Biochemist: The target is a DUF2247 family protein, with this sequence: MKLQPTPAQAMALLASGMLDVEAFPDIAAQWLADGMDSENLRMLAGADNEDPNDIRDLWTSTLKDLELQPIPLEERWPLIWAYELATWKAGERTKGQVLRDAVRYLREVEYEDRDADEAYDLWQLWDELSSNYYLPLRTDAEIWADVERYLHSFD

The starting minibinder is: MTARRRRALKFGIRRAEYHIGKIEFALDFFEGRIKYEVPSLYYELLKRAKKEGKAEEYIKRAKVALKEFQELLEALEKILEEEEQ

This is the structural model for those sequences.
Amino acid sequence: MKLQPTPAQAMALLASGMLDVEAFPDIAAQWLADGMDSENLRMLAGADNEDPNDIRDLWTSTLKDLELQPIPLEERWPLIWAYELATWKAGERTKGQVLRDAVRYLREVEYEDRDADEAYDLWQLWDELSSNYYLPLRTDAEIWADVERYLHSFD
Amino acid sequence: MTARRRRALKFGIRRAEYHIGKIEFALDFFEGRIKYEVPSLYYELLKRAKKEGKAEEYIKRAKVALKEFQELLEALEKILEEEEQ
Repeated sequence: MKLQPTPAQAMALLASGMLDVEAFPDIAAQWLADGMDSENLRMLAGADNEDPNDIRDLWTSTLKDLELQPIPLEERWPLIWAYELATWKAGERTKGQVLRDAVRYLREVEYEDRDADEAYDLWQLWDELSSNYYLPLRTDAEIWADVERYLHSFD
Repeated sequence: MTARRRRALKFGIRRAEYHIGKIEFALDFFEGRIKYEVPSLYYELLKRAKKEGKAEEYIKRAKVALKEFQELLEALEKILEEEEQ
């Protein structure tokens, strides 16, 4: 069974444009299993084949039922990073996916979260990979080894 | 045009400008115009490339890439301008 984000993690992912409608039913099913409950949460957990707009409406209603609050910018990255690491350690997310997600986060928050240290560390490695077609200062293999070493530093 | 499309165009412009600046620094370094040390991995890798005798090759590659990014920047700016009319 795939790891799902906690409510706080899901709100951080959503606020940062990193959570798609297709993920909502499985998240809802996990929150039910964790002991949360509402009529809209139950409906959402069973909505995996519904129209995306209906799933979004159920999601919005579920957030209201559960009184989930927006996550301020300064709290978002630690929650997202915890989820990214957990899924990587579980083998559910590759090092390439973690790298791209860090870059995506910084882009989505328009680089306004200056305390997202891990995201910036990964961004620099991604920038080297992106620059190699015109200035290959070190090999892709060396850069990917650094990505893996970096991720293992959080073991 | 939509807000999402405008944001994407502005992001592309900033990326092109970023790469232009990075390439210009590398050209300045390989052509001997940088007279100081910079505490960065990028600078250390430029020094390594020079020590390995790659300066002439990388100047050539950098000039090609610079032209390509400058053309991309001009194209993106034209699209942004035209869609705001």

Structural biologist: Every structure and binding effect we discuss is computed, not measured.

Biochemist: How does A62E change affinity for the target?

Structural biologist: Binder Ala62, in helix 3, has no steady target contact. Even so, the mutation sharply lowers predicted affinity, and no reliable bound arrangement emerges. A larger, charged side chain may not fit here. We keep the starting sequence as our working design.

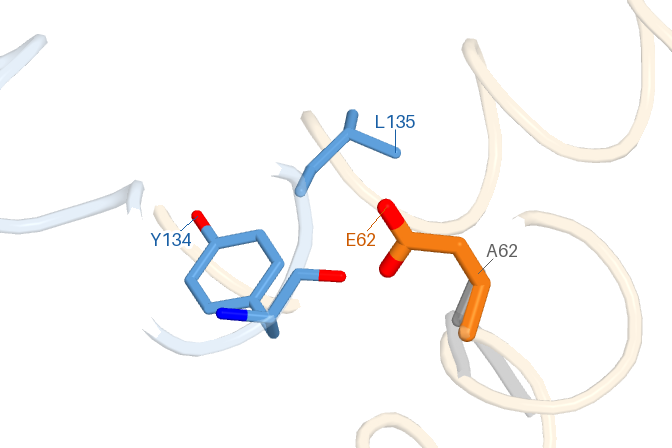
A62E overlaid on the earlier pose, with the old side chain gray, the new one orange, and target Tyr134 and Leu135 blue. Only one of the repeated predictions is pictured each time, with dashes for its possible hydrogen bonds; the text counts only contacts that most of the models share.

Biochemist: Could you tell me whether L41I+E68F makes a weaker binder?

Structural biologist: Binder Leu41, in helix 2, grazes target Glu128 and Arg138, while Glu68, in helix 3, grazes target Tyr133. Yes, the pair is predicted weaker and is dropped. Ile41 only brushes Glu128, and Phe68 finds no steady partner. Neither mutation can be blamed individually.

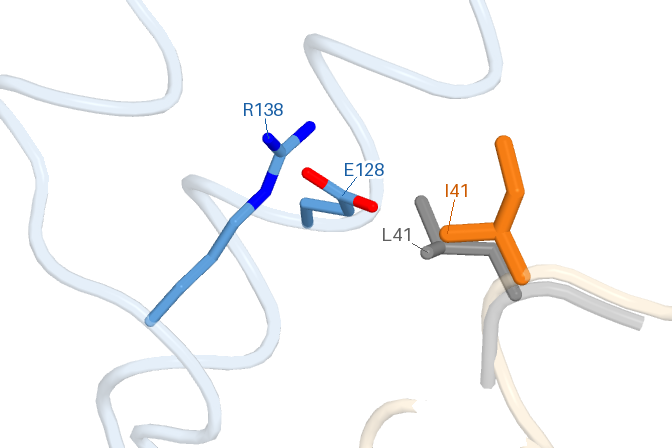
L41I beside target Glu128 and Arg138.

Biochemist: Does L45P do anything to binding at all?

Structural biologist: Binder Leu45, in helix 2, rests against target loop residues Leu137 and Arg138. Proline greatly weakens modelled binding, so leucine stays. The variant has no dependable placement on the target, probably because proline, lacking a backbone amide hydrogen, disrupts the helix.

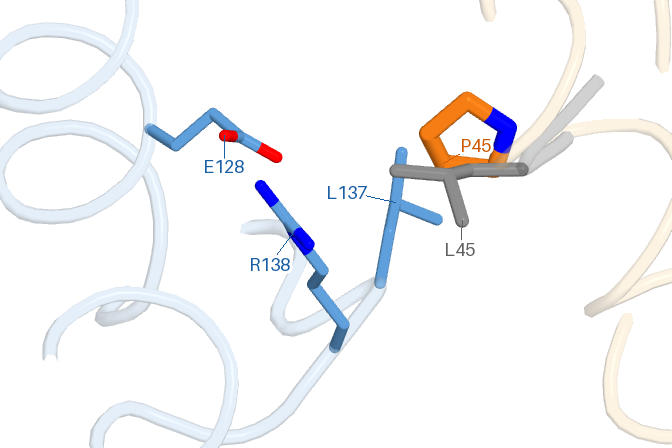
L45P overlaid on the earlier pose, near target Glu128, Leu137 and Arg138.

Biochemist: Give me a verdict on Y42S+A62G: tighter, looser or the same?

Structural biologist: Binder Tyr42, in helix 2, lies against target Leu135 and Leu137; Ala62 has no regular partner. The prediction is looser, so neither is kept. Ser42 only skims Leu137 and Gly62 skims target Tyr134, although binder Ala26 now meets Leu135. Lost aromatic packing or glycine's flexibility could be responsible.

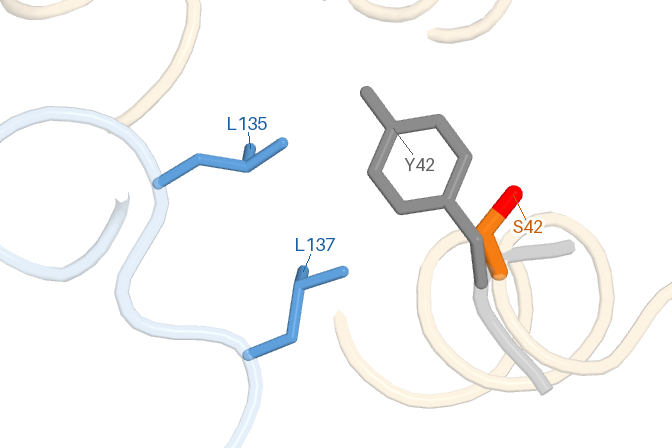
Y42S with target Leu135 and Leu137.

Biochemist: Does Y18W retain, exceed or fall short of the working design's binding?

Structural biologist: Binder Tyr18, in helix 1, contacts target Trp123 and Asp127, hydrogen-bonding to the latter. The variant is predicted to exceed it and becomes the working design. Trp18 keeps the same contacts, so they don't explain the gain, though its broader ring may cover that patch better.

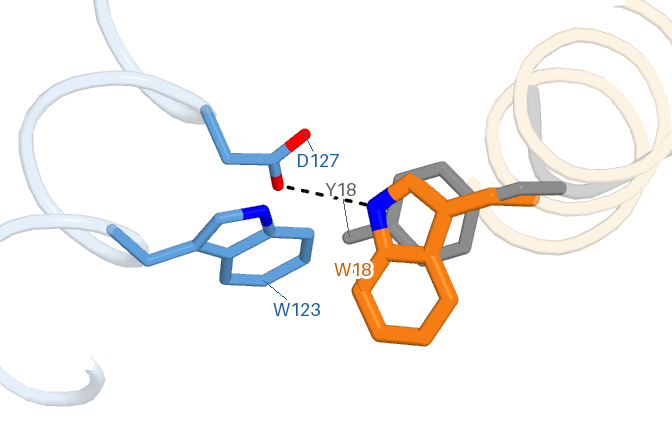
Y18W against target Trp123 and Asp127.

Biochemist: Where does L45M land relative to the working design?

Structural biologist: This replaces the binder leucine lying on target Leu137 and Arg138. It lands below in predicted binding, so Leu45 remains. Methionine reaches both residues too; perhaps its flexible, unbranched chain fits less snugly.

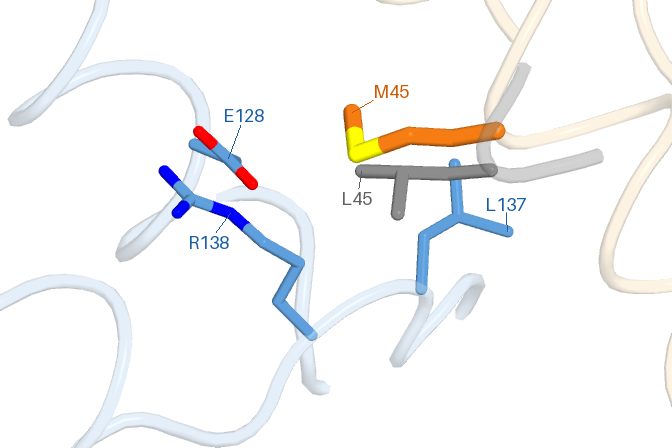
L45M among target Glu128, Leu137 and Arg138.

Biochemist: What does H19Y do to affinity?

Structural biologist: Binder His19, in helix 1, touches target Ser130 and Tyr134 and hydrogen-bonds to Tyr134. Predicted affinity falls steeply, and the mutation is discarded. Tyr19 merely brushes target Asp127, Ser130 and Ser131. Binder Ile23, Tyr42 and Arg61 also lose contacts along the target's Tyr133 to Leu135 stretch, suggesting that the bigger ring unsettles the fit against this loop.

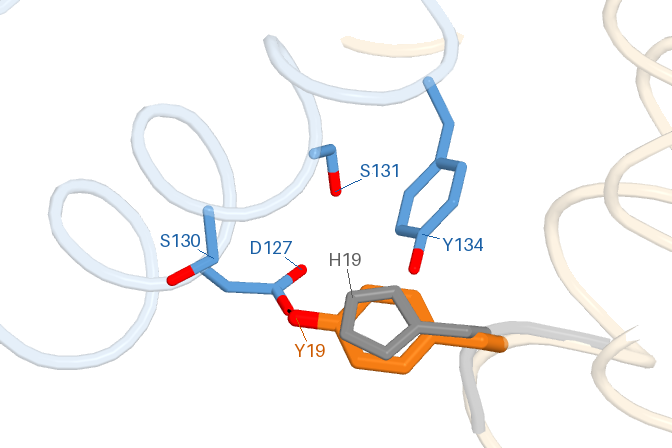
H19Y with target Asp127, Ser130, Ser131 and Tyr134.

Biochemist: I wonder whether W18Y+H19R makes it a weaker binder.

Structural biologist: Binder Trp18 sits on target Trp123 and Asp127, and His19 on target Ser130 and Tyr134. It is predicted stronger, in fact, and both mutations carry forward. Arg19 lies against Tyr134 and forms a salt bridge with Asp127, while Tyr18 touches target Trp123, Gln124 and Asp127.

Elsewhere, binder Arg6 reaches target Glu110, and binder Arg7 reaches target Arg107 and Glu108. Binder Lys22 loses its links to target Asp127 and Ser131, and binder Tyr42 leaves target Leu135. Since position 18 simply reverts, H19R is the only difference from the start. It probably helps by engaging the target's helix and loop together.

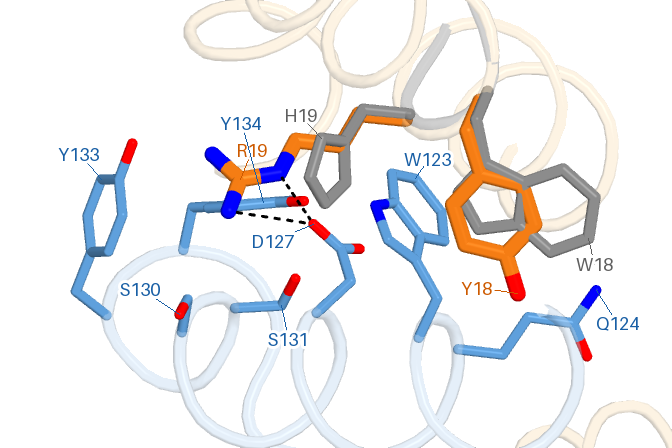
W18Y+H19R near target Trp123, Asp127 and Tyr134, with the old binder overlaid on the new pose.

Biochemist: Does R19L affect binding at all?

Structural biologist: Binder Arg19 spans target Asp127 and Tyr134. Yes, leucine weakens computed binding severely, so arginine stays. Leu19 scarcely reaches target Asp127 and Ser131. Binder Tyr18 and Lys22 regain polar links to Asp127, but the start of helix 1 loses contacts. Leucine likely lacks both the reach and the polarity this site favors.

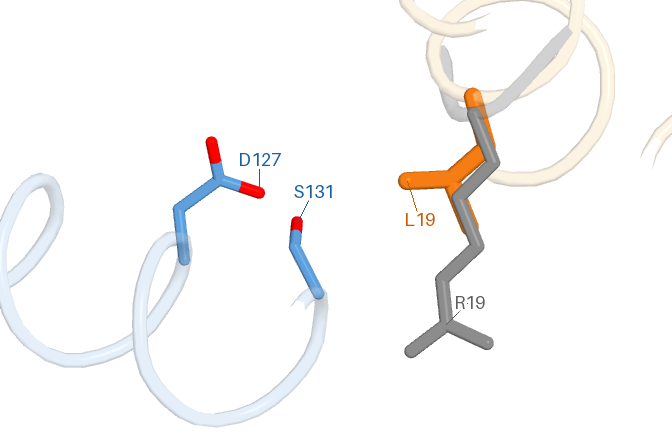
R19L near target Asp127 and Ser131, with the old binder overlaid on the new pose.

Biochemist: Your verdict on R61E: tighter, looser or the same?

Structural biologist: Binder Arg61, in helix 3, hydrogen-bonds to the backbone of target Tyr133 and leans on Pro136. Predicted binding is about the same, and the working design stands. Glu61 only grazes target Tyr134, so arginine's contacts apparently contribute little overall.

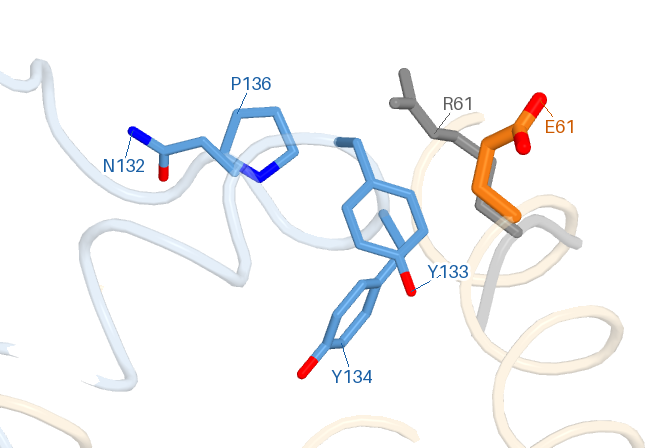
R61E beside target Asn132, Tyr133, Tyr134 and Pro136.

Biochemist: Does R15K+R19I match, exceed or fall short of the working design?

Structural biologist: Binder Arg15, in helix 1, lies across target Trp123 and Trp126, while Arg19 holds target Asp127 and Tyr134. The pair falls far short in predicted binding and is rejected. The binder shifts, and its Arg6 and Arg7 lose contacts. Lys15 sits near target Arg107, a like charge. Ile19 keeps Tyr134 but cannot form the Asp127 salt bridge, which binder Lys22 takes over. Repulsion and the loss of Arg19 may both matter; this round cannot separate them.

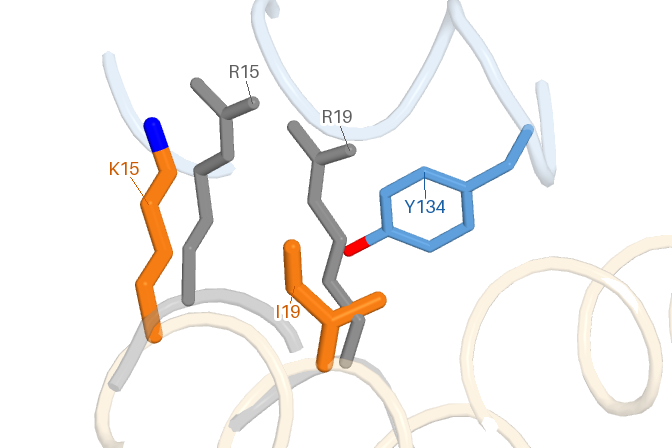
R15K+R19I with target Tyr134, the old binder overlaid on the new pose.

Biochemist: Where does R14K land against the working design?

Structural biologist: Binder Arg14, in helix 1, touches target Tyr111 and Trp123. The variant is computed to be on par and isn't adopted. Lys14 keeps only Tyr111, while binder Arg15 gains a hydrogen bond to target Ser130. Either long, positive side chain seems adequate.

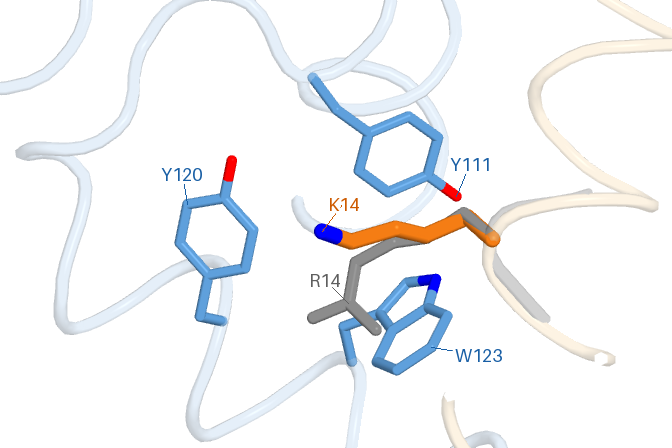
R14K among target Tyr111, Tyr120 and Trp123.

Biochemist: How does R15V change affinity?

Structural biologist: Binder Arg15 rests on target Trp123 and Trp126. Valine raises predicted affinity and joins the working design. It contacts both tryptophans, and binder Lys22 recovers its salt bridge to target Asp127. A compact nonpolar group plausibly suits these rings while removing positive charge from the neighborhood of target Arg107.

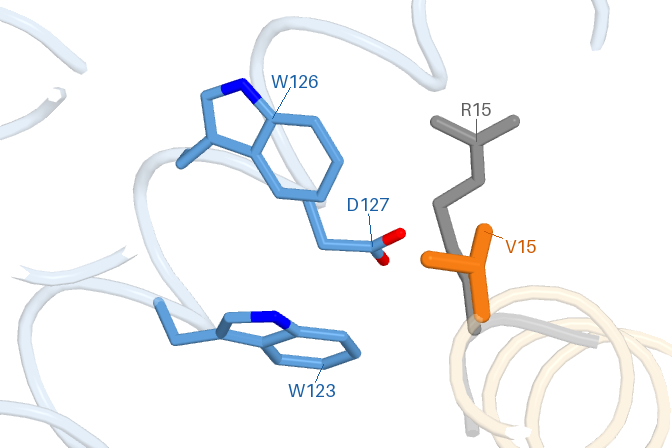
R15V with target Trp123, Trp126 and Asp127.

Biochemist: Might F11L make this a weaker binder?

Structural biologist: Binder Phe11, in helix 1, nestles among target Val103, Arg107, Tyr111 and Trp126. Yes, it is predicted much weaker, so Phe11 stays. Leu11 touches target Arg107, Glu110 and Tyr111 but misses Val103 and Trp126, and the binder's charged contacts around Glu110 rearrange. The ring probably fills a hydrophobic recess that leucine cannot.

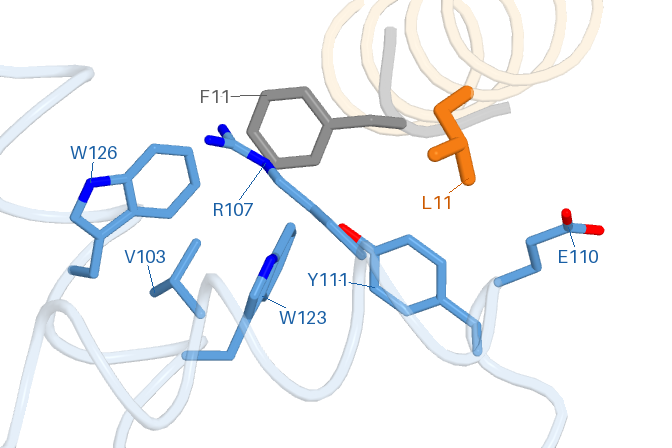
F11L amid target Val103, Arg107, Glu110, Tyr111 and Trp126.

Biochemist: Does F69L have any effect on binding?

Structural biologist: Binder Phe69, in helix 3, presses against target Tyr134. Yes, leucine weakens modelled binding and is left out. Leu69 hardly reaches Tyr134, and binder Arg19 trades that residue for target Ser131. Phenylalanine may help hold Tyr134 where Arg19 can meet it.

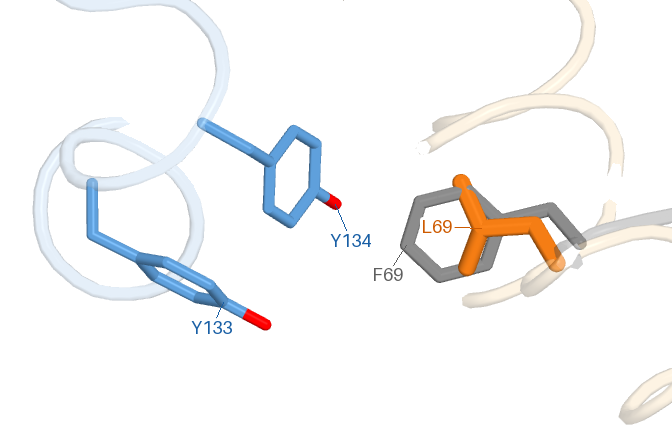
F69L beside target Tyr133 and Tyr134.

Biochemist: And the verdict on Y42F+F69V: tighter, looser or unchanged?

Structural biologist: Binder Tyr42 currently touches target Leu137, and Phe69 touches target Tyr134. Binding is expected to be looser, so we take neither. Phe42 contacts both target Leu135 and Leu137, but Val69 has no lasting partner. Binder Arg19 loses Tyr134, and binder Arg6 loses packing against target Glu110. The missing ring at 69 is a plausible cause, though this round doesn't isolate it.

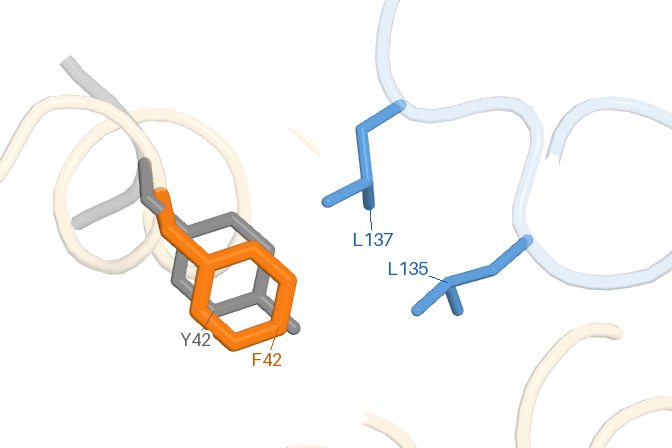
Y42F against target Leu135 and Leu137.

Biochemist: Does F69V alone retain, exceed or fall short of the working design's binding?

Structural biologist: Again this removes the binder ring resting on target Tyr134. It is predicted to fall short, and Phe69 stays. Val69 makes no steady contact, and binder Arg6, Lys10 and Arg14 lose some packing. Valine is probably too short, which could account for the previous round without any harm from Y42F.

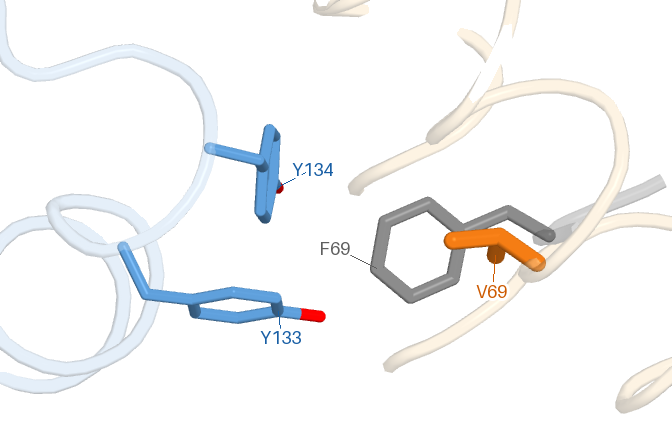
F69V near target Tyr133 and Tyr134.

Biochemist: Where does R7Q+R61L land relative to the working design?

Structural biologist: Binder Arg7, in helix 1, touches target Glu108 and Glu110, forming a salt bridge with Glu108. Binder Arg61 hydrogen-bonds to the target backbone at Tyr133 and Tyr134 and touches Pro136. Predicted binding is on par, so the working design is unchanged. Gln7 still meets both glutamates and hydrogen-bonds to Glu108's backbone. Leu61 rests on Tyr134, and binder Tyr42 regains target Leu135. The new contacts may offset those lost.

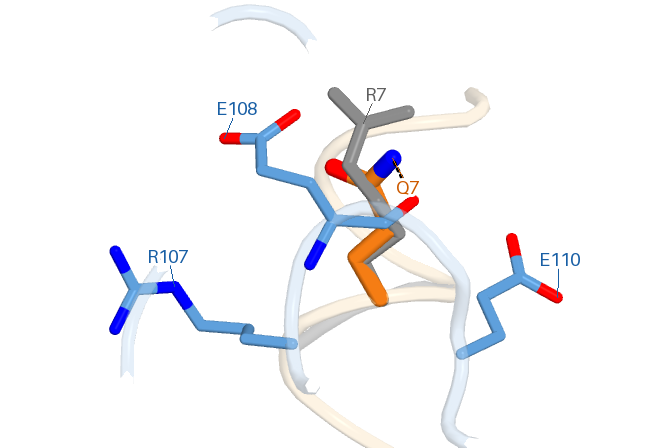
R7Q with target Arg107, Glu108 and Glu110.

Biochemist: Which design is best overall?

Structural biologist: The one carrying R15V+H19R. It is predicted to bind far better than the start, with a confidently modelled interface. Its sequence is: MTARRRRALKFGIRVAEYRIGKIEFALDFFEGRIKYEVPSLYYELLKRAKKEGKAEEYIKRAKVALKEFQELLEALEKILEEEEQ

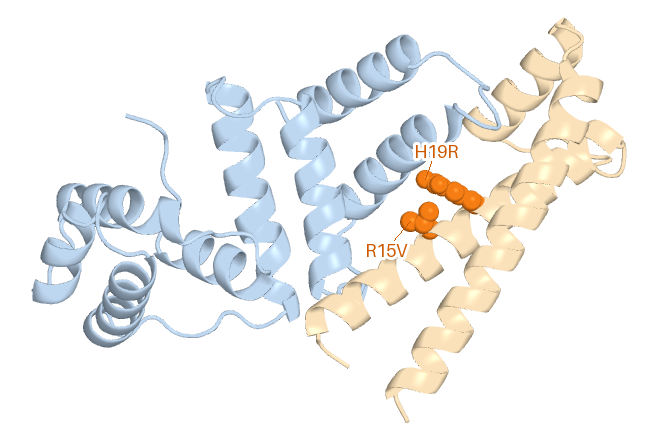
The final complex, with the target pale blue, the binder pale orange, and the R15V and H19R side chains as orange spheres.

Biochemist: So what does this target want from a binder?

Structural biologist: On binder helix 1, the predictions favor an aromatic ring at 11 reaching target Val103 and Trp126, a compact nonpolar residue at 15 against target Trp123 and Trp126, and an aromatic at 18. They favor arginine at 19, linking target Asp127 and Tyr134. Positive side chains nearby pair with target Glu108, Glu110 and Asp127.

The other helices hold the target's loop. There the predictions favor binder Leu45 against target Leu137 and Arg138, and binder Phe69 against target Tyr134. Binder Tyr42 and Tyr58 add packing, though their individual importance is unsettled. Binder positions 7, 14 and 61 tolerate the mutations tried.

The predictions argue against proline or methionine at 45, glutamate at 62, tyrosine or leucine at 19, and exchanging the rings at 11 or 69 for smaller aliphatic side chains.